# Fitting a nanobody to a greasy, charged helical surface

A binder for this site has to cover exposed hydrocarbon while accommodating the charges scattered around it. The target is a DUF6455 domain-containing protein from Rhodobacterales, and its helices set leucine, valine and methionine beside aspartate and arginine. Burying the first kind is usually favorable, while stripping water from the second has a cost.

Target sequence: MFGFKKMDEHADLVGRMADALGVDLIEEMQAGRLAPQELRATVVRCVGCGGAEDCAHFLSAHPDGADHTPAYCRNKDLLETLRGA

Starting nanobody: QVQLQESGGGLVQAGGSLRLSCAASGSTDSIFITGWYRQAPGKEREFVAGIYLSGIADYADSVKGRFTISRDNAKNTVYLQMNSLKPEDTAVYYCAVGYFLNLAQFRRSGLKAAYWGQGTQVTVSS

The predicted pose of the binder on its target:
């Protein structure tokens, strides 16, 4: 099981990646397109990725947003699907 | 479904201290951020303090150095230690959670899309 600091760091990265794609995860949850357990799973997938530094670099390089996640993002399919919804 | 129970409010003289508690129950697995907002009569709700699972915290400028937020993850409880209280701290204090992934989201939410308790009254007399 991952520690609390790692969970916090990756929750932040998930939130920042969603923002970069223009996906409002809270609105998606209110609309019923994302359940709370799916939100937790999204964070856990990010923790398991091991690419936090690369992800942070990507986000720093895209302050005005991005059309796609990096190819290595384990949440690519989810986030890009929600973006197109 | 998250239920929040605030406690610890009351009447205290200026310069005094109070400790607020917020116990969470229910489905907390997807809760990363817990914090406090307050609302004084005739004023808008304002952010007071927020805390990550790890214990990293942030504070409104008006309370920095006087208030400390902490958590006990084993008890699913968050605390707000309020020292050097001033009459302008008089308000109803609300513990809140939501599906916020970082403190920036929590602070800008204004408790929109949040779960919050019934509130606990803090009254600071001069």

Numbering runs sequentially along each chain, without an antibody scheme. All structures and binding effects here are computed and would need confirming by experiment. Each step makes changes to the incumbent, the best design so far. Changed residues always belong to the nanobody, and the residues they touch to the target.

## Step 1: L53M + L101I

Leu53 in CDR2 touches the target's Phe4 and Asp8, while Leu101 in CDR3 nestles among Ala11, Val14, Gly15 and Leu39. Can methionine and isoleucine stand in?

Prediction: The pair is strongly damaging in silico, leaving no reliable binding mode. Isoleucine branches closer to the backbone than leucine and may fit poorly against the helix.

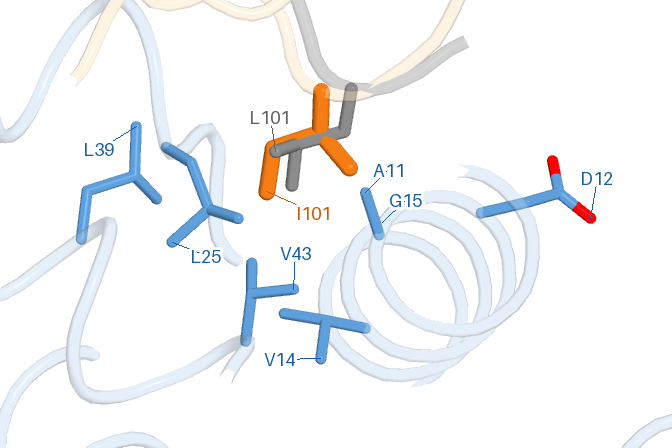
L101I near the target's Ala11, Val14, Gly15 and Leu39, with the old side chain gray, the new one orange and target residues blue. Only one of the repeated predictions is pictured each time, with dashes for its possible hydrogen bonds; the text goes by what most predictions agree on, which may be fewer bonds.

## Step 2: S30L + Y52H

Ser30 in CDR1 hydrogen-bonds to the backbone of the target's Pro36, and Tyr52 in CDR2 rests against Asp8. What do leucine and histidine do here?

Prediction: They are expected to impair binding severely, and no convincing complex forms. Leucine cannot make serine's side-chain hydrogen bond, which may contribute.

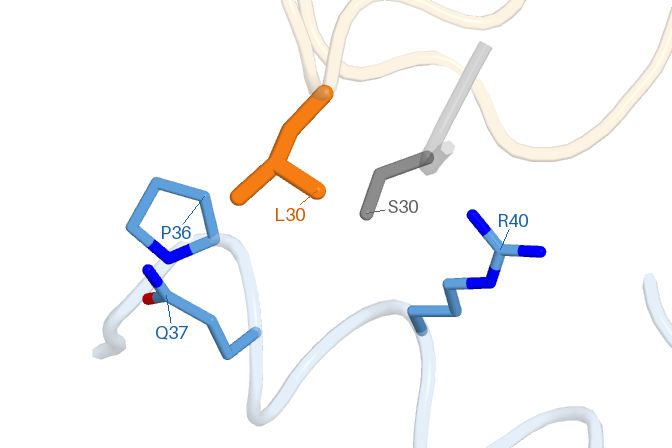
S30L beside the target's Pro36, Gln37 and Arg40.

## Step 3: Y52D + S54A

Tyr52 leans on the target's Asp8. Ser54, also in CDR2, touches Phe4 and Lys5 and hydrogen-bonds to Asp8 through both side chain and backbone. How do aspartate and alanine fare?

Prediction: The variant outperforms in silico and becomes the incumbent. Ala54 keeps the packing and the backbone bond, while Asp52 puts a like charge near Asp8, normally a liability. The gain may come indirectly: the binder's Leu53 now packs against Asp8, and its Lys112 forms a salt bridge with the target's Asp24.

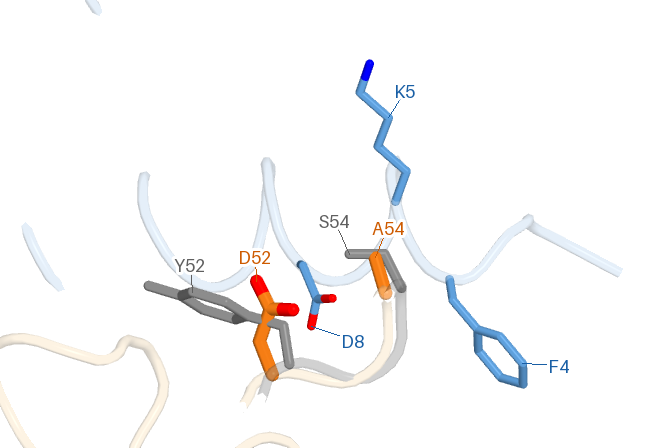
S54A and Y52D with the target's Phe4, Lys5 and Asp8.

## Step 4: S30W + L53V

Ser30 bonds to the target's Pro36, and Leu53 lies against Phe4 and Asp8. What if the first grows to tryptophan and the second shrinks to valine?

Prediction: This is predicted to be highly damaging, with no dependable placement on the target. Tryptophan may crowd its site, or valine may fall short of Phe4.

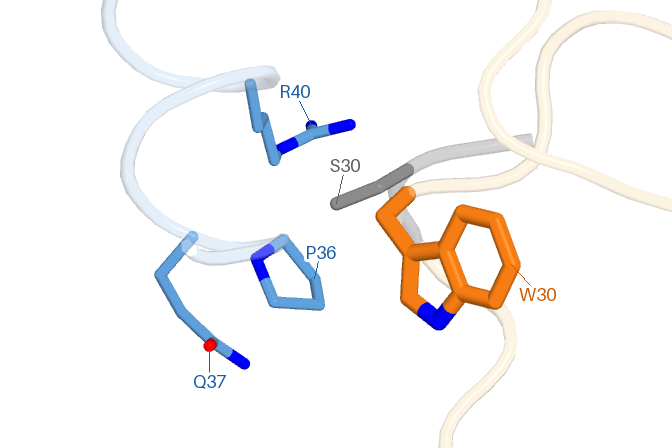
S30W near the target's Pro36, Gln37 and Arg40.

## Step 5: F100L + L101I

In CDR3, Phe100 covers the target's Ile26, and Leu101 fills the patch around Val14. Will leucine and isoleucine serve?

Prediction: The design underperforms badly in silico and finds no clear binding mode. Both replacements are hydrophobic, so shape probably matters as well as greasiness.

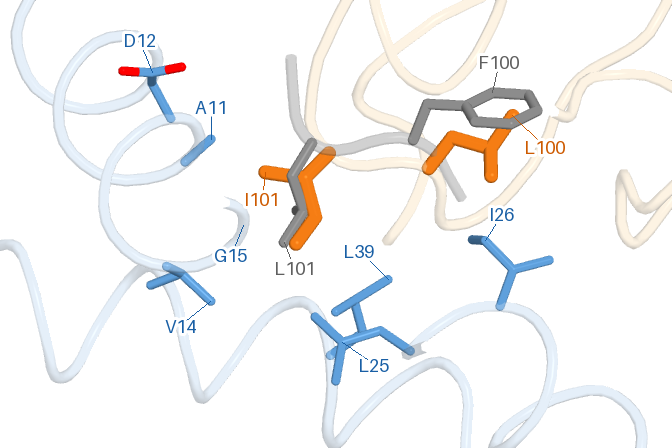
L101I and F100L with the target's Ala11, Val14, Ile26 and Leu39.

## Step 6: Y99W + F100Y

Tyr99 in CDR3 lies across the target's Met29, Pro36 and Leu39, while Phe100 meets Ile26. What happens with tryptophan and tyrosine?

Prediction: The swap is predicted to impair binding. Both new rings keep their predecessors' partners, so the contacts do not explain the loss.

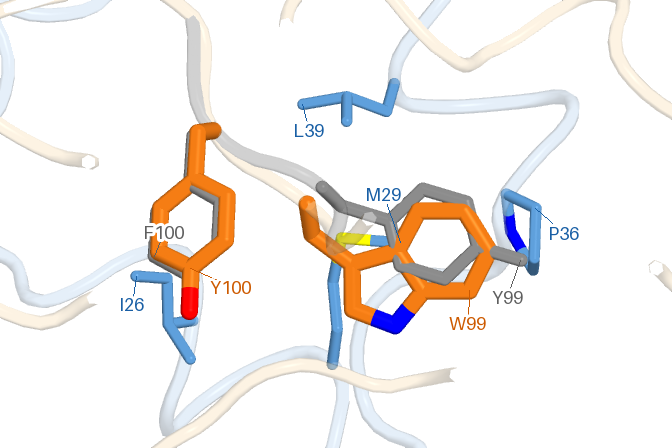
Y99W and F100Y against the target's Ile26, Met29, Pro36 and Leu39.

## Step 7: F32L + L101F

Phe32 in CDR1 sits on the target's Met7, Ala11 and Val43, and Leu101 also touches Ala11. Can the two trade side chains?

Prediction: Modelled binding is greatly impaired, and the complex is left undefined. Leucine may underfill one spot, while a ring may overfill the other.

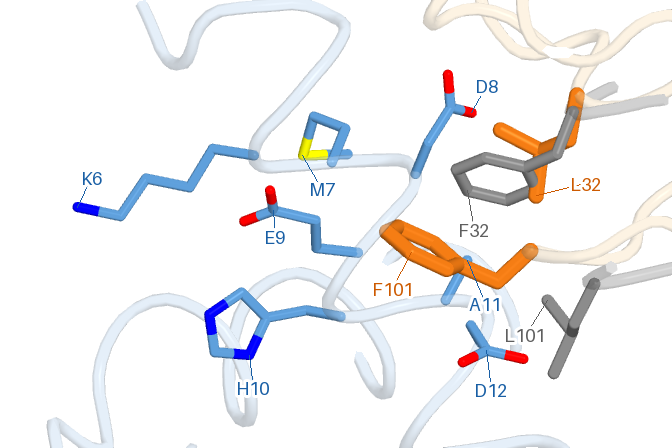
L101F and F32L, laid onto the earlier design's pose, near the target's Met7, Asp8, Ala11 and Asp12.

## Step 8: L101F + N102S

Next to Leu101 and its nonpolar patch, Asn102 hydrogen-bonds to the target's Asp12. How do phenylalanine and serine compare?

Prediction: They are predicted to be very damaging, yielding no trustworthy complex. Besides possible crowding by the ring, serine may be too short to reach Asp12.

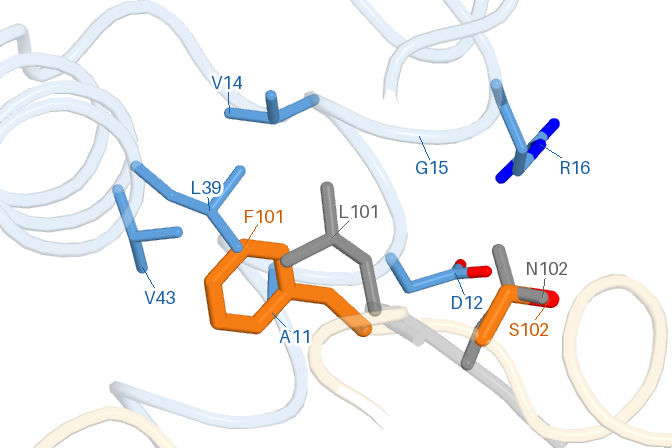
L101F and N102S, laid onto the earlier design's pose, with the target's Ala11, Asp12, Val14 and Gly15.

## Step 9: S30N + D52E

Ser30 bonds to the target's Pro36, and Asp52 sits beside Asp8. What comes of lengthening them to asparagine and glutamate?

Prediction: The pair is predicted to be advantageous and is carried forward as the incumbent. Asn30 packs against the target's Gln37 and Leu39 and bonds to the backbone of Arg40. The binder's Phe32 gains contact with Arg40, while its Asp29 loses a backbone bond to that residue. Glu52 stays near Asp8, so the CDR1 rearrangement is a plausible, though untested, explanation.

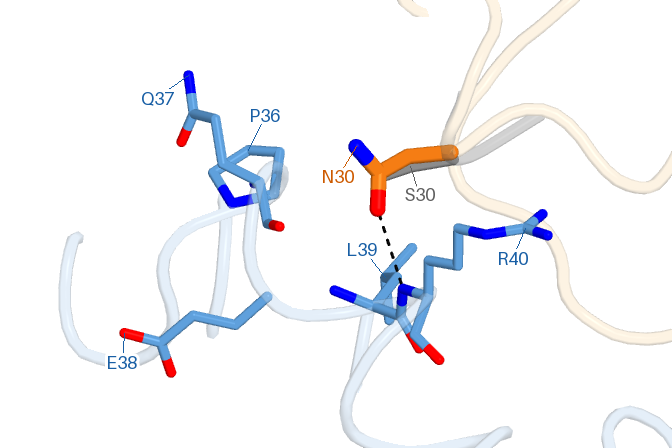
S30N among the target's Pro36, Gln37, Leu39 and Arg40.

## Step 10: F32P + N102S

Phe32 now touches the target's Met7, Ala11, Arg40 and Val43, and Asn102 holds Asp12. What do proline and serine offer?

Prediction: The variant underperforms drastically in silico, with no credible docking arrangement. Proline removes the aromatic surface and constrains the backbone, and serine may lose the bond to Asp12.

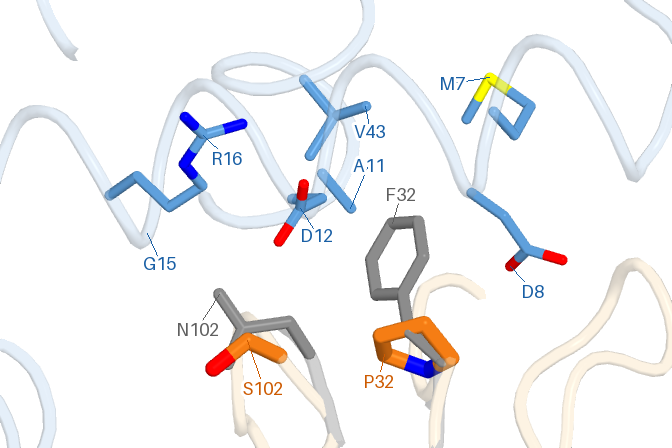
F32P and N102S, laid onto the earlier design's pose, near the target's Met7, Ala11, Asp12 and Val43.

## Step 11: E52L + L101P

Glu52 neighbors the target's Asp8, and Leu101 contacts Ala11, Val14, Gly15 and Leu39. How does the binder respond to leucine and proline, respectively?

Prediction: Computed binding is severely impaired, and no reliable complex emerges. Any relief of charge repulsion may be outweighed by proline reshaping CDR3.

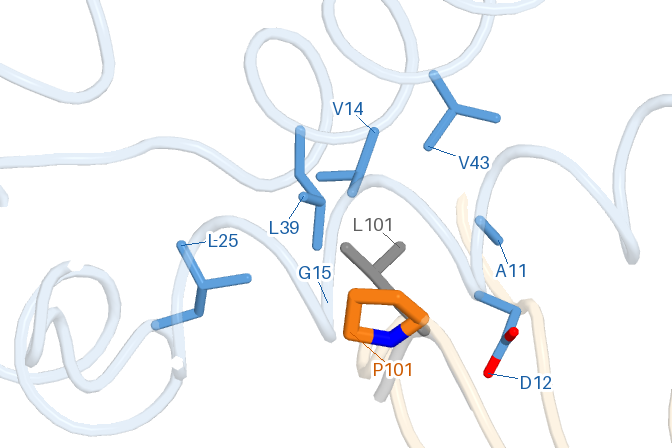
L101P near the target's Ala11, Val14, Gly15 and Leu39.

## Step 12: F32L + R108K

Phe32 spans the target's surface from Met7 to Val43, while Arg108 in CDR3 forms a salt bridge with Asp19. Are leucine and lysine equivalent?

Prediction: Together they are predicted to be strongly damaging. Leu32 only grazes Ala11, and Lys108 finds no lasting partner. The binder's Asn30 loses its hydrogen bond and its hold on Gln37 and Leu39, resting on Arg40 instead, while Asp29 regains its bond. Matching chemical class evidently need not preserve reach.

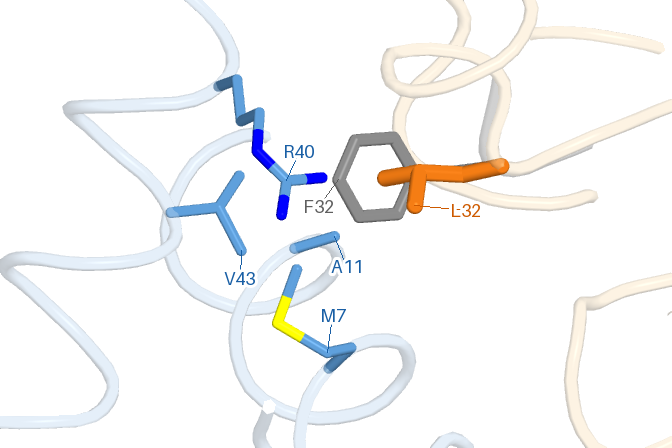
F32L with the target's Met7, Ala11, Arg40 and Val43.

## Step 13: F32I + N102T

Phe32 covers the patch around the target's Ala11, and Asn102 bonds to Asp12. What about isoleucine and threonine?

Prediction: A large impairment of binding is predicted, with no well-defined complex. Both replacements branch near the backbone and may not extend far enough.

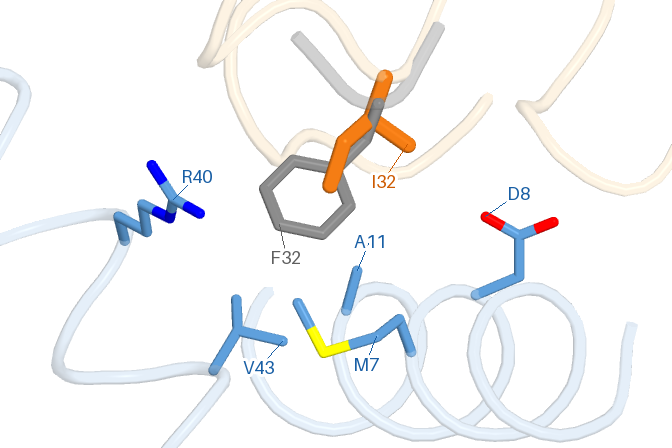
F32I near the target's Met7, Ala11, Arg40 and Val43.

## Step 14: N30I + L53F

Asn30 touches the target's Gln37 and Leu39 and bonds to Arg40, while Leu53 meets Phe4 and Asp8. What do isoleucine and phenylalanine bring?

Prediction: This design falls far behind in silico. Ile30 touches Pro36 and Arg40 without a hydrogen bond, and the binder's Phe32 loses Arg40. Phe53 keeps Phe4 and the backbone bond but no longer packs on Asp8. The added hydrocarbon apparently does not repay these losses.

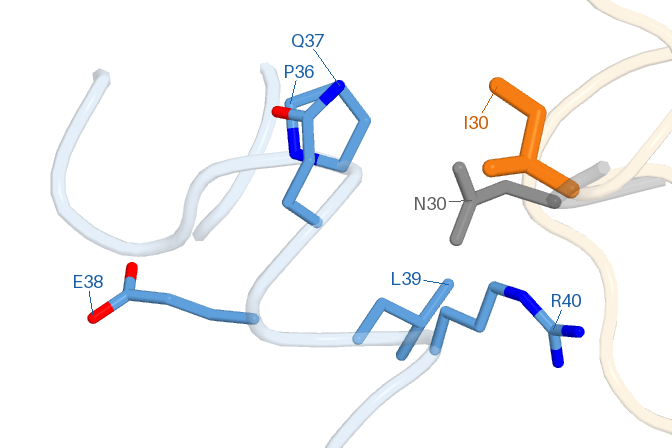
N30I beside the target's Pro36, Gln37, Leu39 and Arg40.

## Step 15: F100Y + R108N

Phe100 rests on the target's Ile26, and Arg108 pairs with Asp19. How do tyrosine and asparagine perform?

Prediction: They are expected to impair binding. Tyr100 retains Ile26 and the binder's Phe32 picks up Leu39, but Asn108 makes no persistent contact. The missing salt bridge may matter, although F100Y also featured in the loss at step 6.

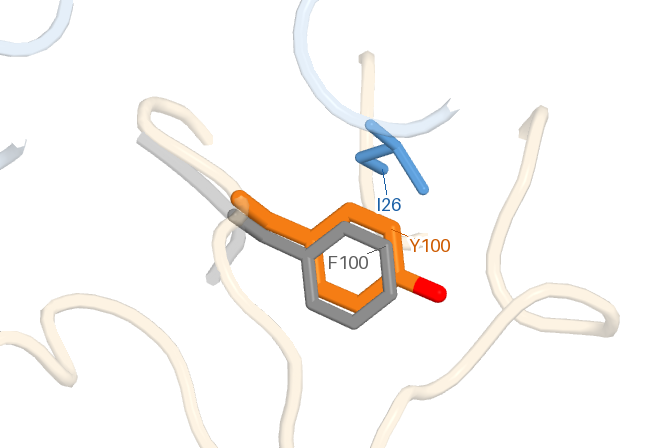
F100Y against the target's Ile26.

## Step 16: N30A + F32Y

Asn30 and Phe32 both contact the target's Arg40, with the ring also reaching Met7, Ala11 and Val43. What follows from alanine and tyrosine?

Prediction: The combination is predicted to be highly damaging. Ala30 touches only Pro36, and Tyr32 only Val43. Alanine cannot replace the amide's hydrogen bond, and tyrosine's hydroxyl may be unwelcome in a nonpolar patch.

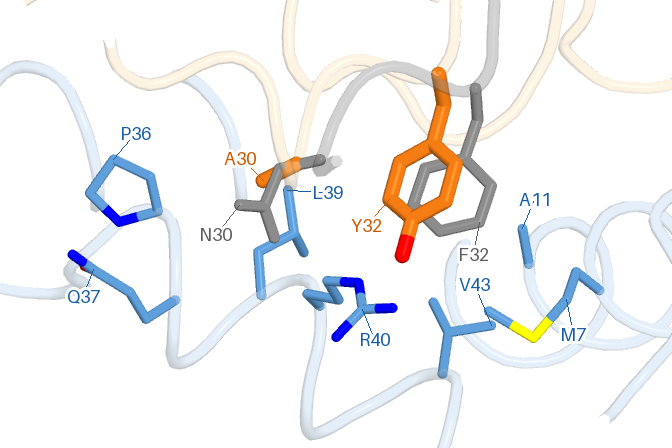
N30A and F32Y with the target's Met7, Ala11, Pro36, Arg40 and Val43.

## Step 17: L53F + F100E

Leu53 lies against the target's Phe4 and Asp8, and Phe100 against Ile26. Do phenylalanine and glutamate suit these places?

Prediction: The variant underperforms by a wide margin in silico, without a convincing binding mode. Glutamate is probably a poor partner for isoleucine, though L53F may share the blame.

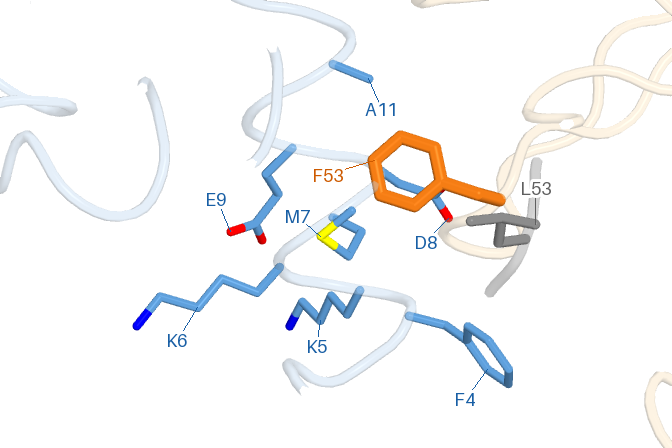
L53F, laid onto the earlier design's pose, near the target's Phe4, Lys5 and Asp8.

## What this target wants

The best design is the one from step 9, carrying S30N + Y52E + S54A. It is predicted to improve binding over the start, with moderate confidence in the modelled interface.

Final nanobody: QVQLQESGGGLVQAGGSLRLSCAASGSTDNIFITGWYRQAPGKEREFVAGIELAGIADYADSVKGRFTISRDNAKNTVYLQMNSLKPEDTAVYYCAVGYFLNLAQFRRSGLKAAYWGQGTQVTVSS

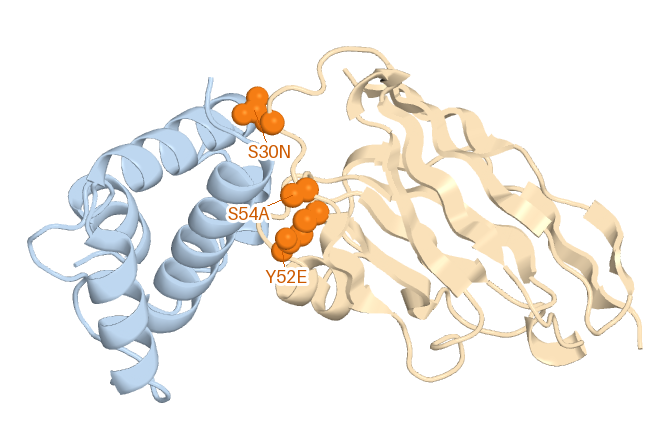
The final complex, with the target pale blue, the binder pale orange and side chains that differ from the start as orange spheres.

Because changes always came in pairs, each positional preference is an inference. The predictions favor closely fitted nonpolar groups: the binder's Phe32 over the target's Met7, Ala11 and Val43, Leu101 against Val14 and Gly15, and Leu53 on Phe4. They also favor keeping the binder's rings at Tyr99, over Met29, Pro36 and Leu39, and Phe100, over Ile26.

Around this core, they favor polar side chains with the reach to meet a partner: the binder's Asn30 to the target's Arg40 backbone, Asn102 to Asp12, and Arg108 to Asp19. Small Ala54 with an acid at position 52 also does well in silico, despite the target's nearby Asp8.

The changes to avoid, on these predictions, are nonpolar residues at binder position 30, shorter side chains at 102 and 108, and even conservative-looking swaps at 32, 53, 100 and 101.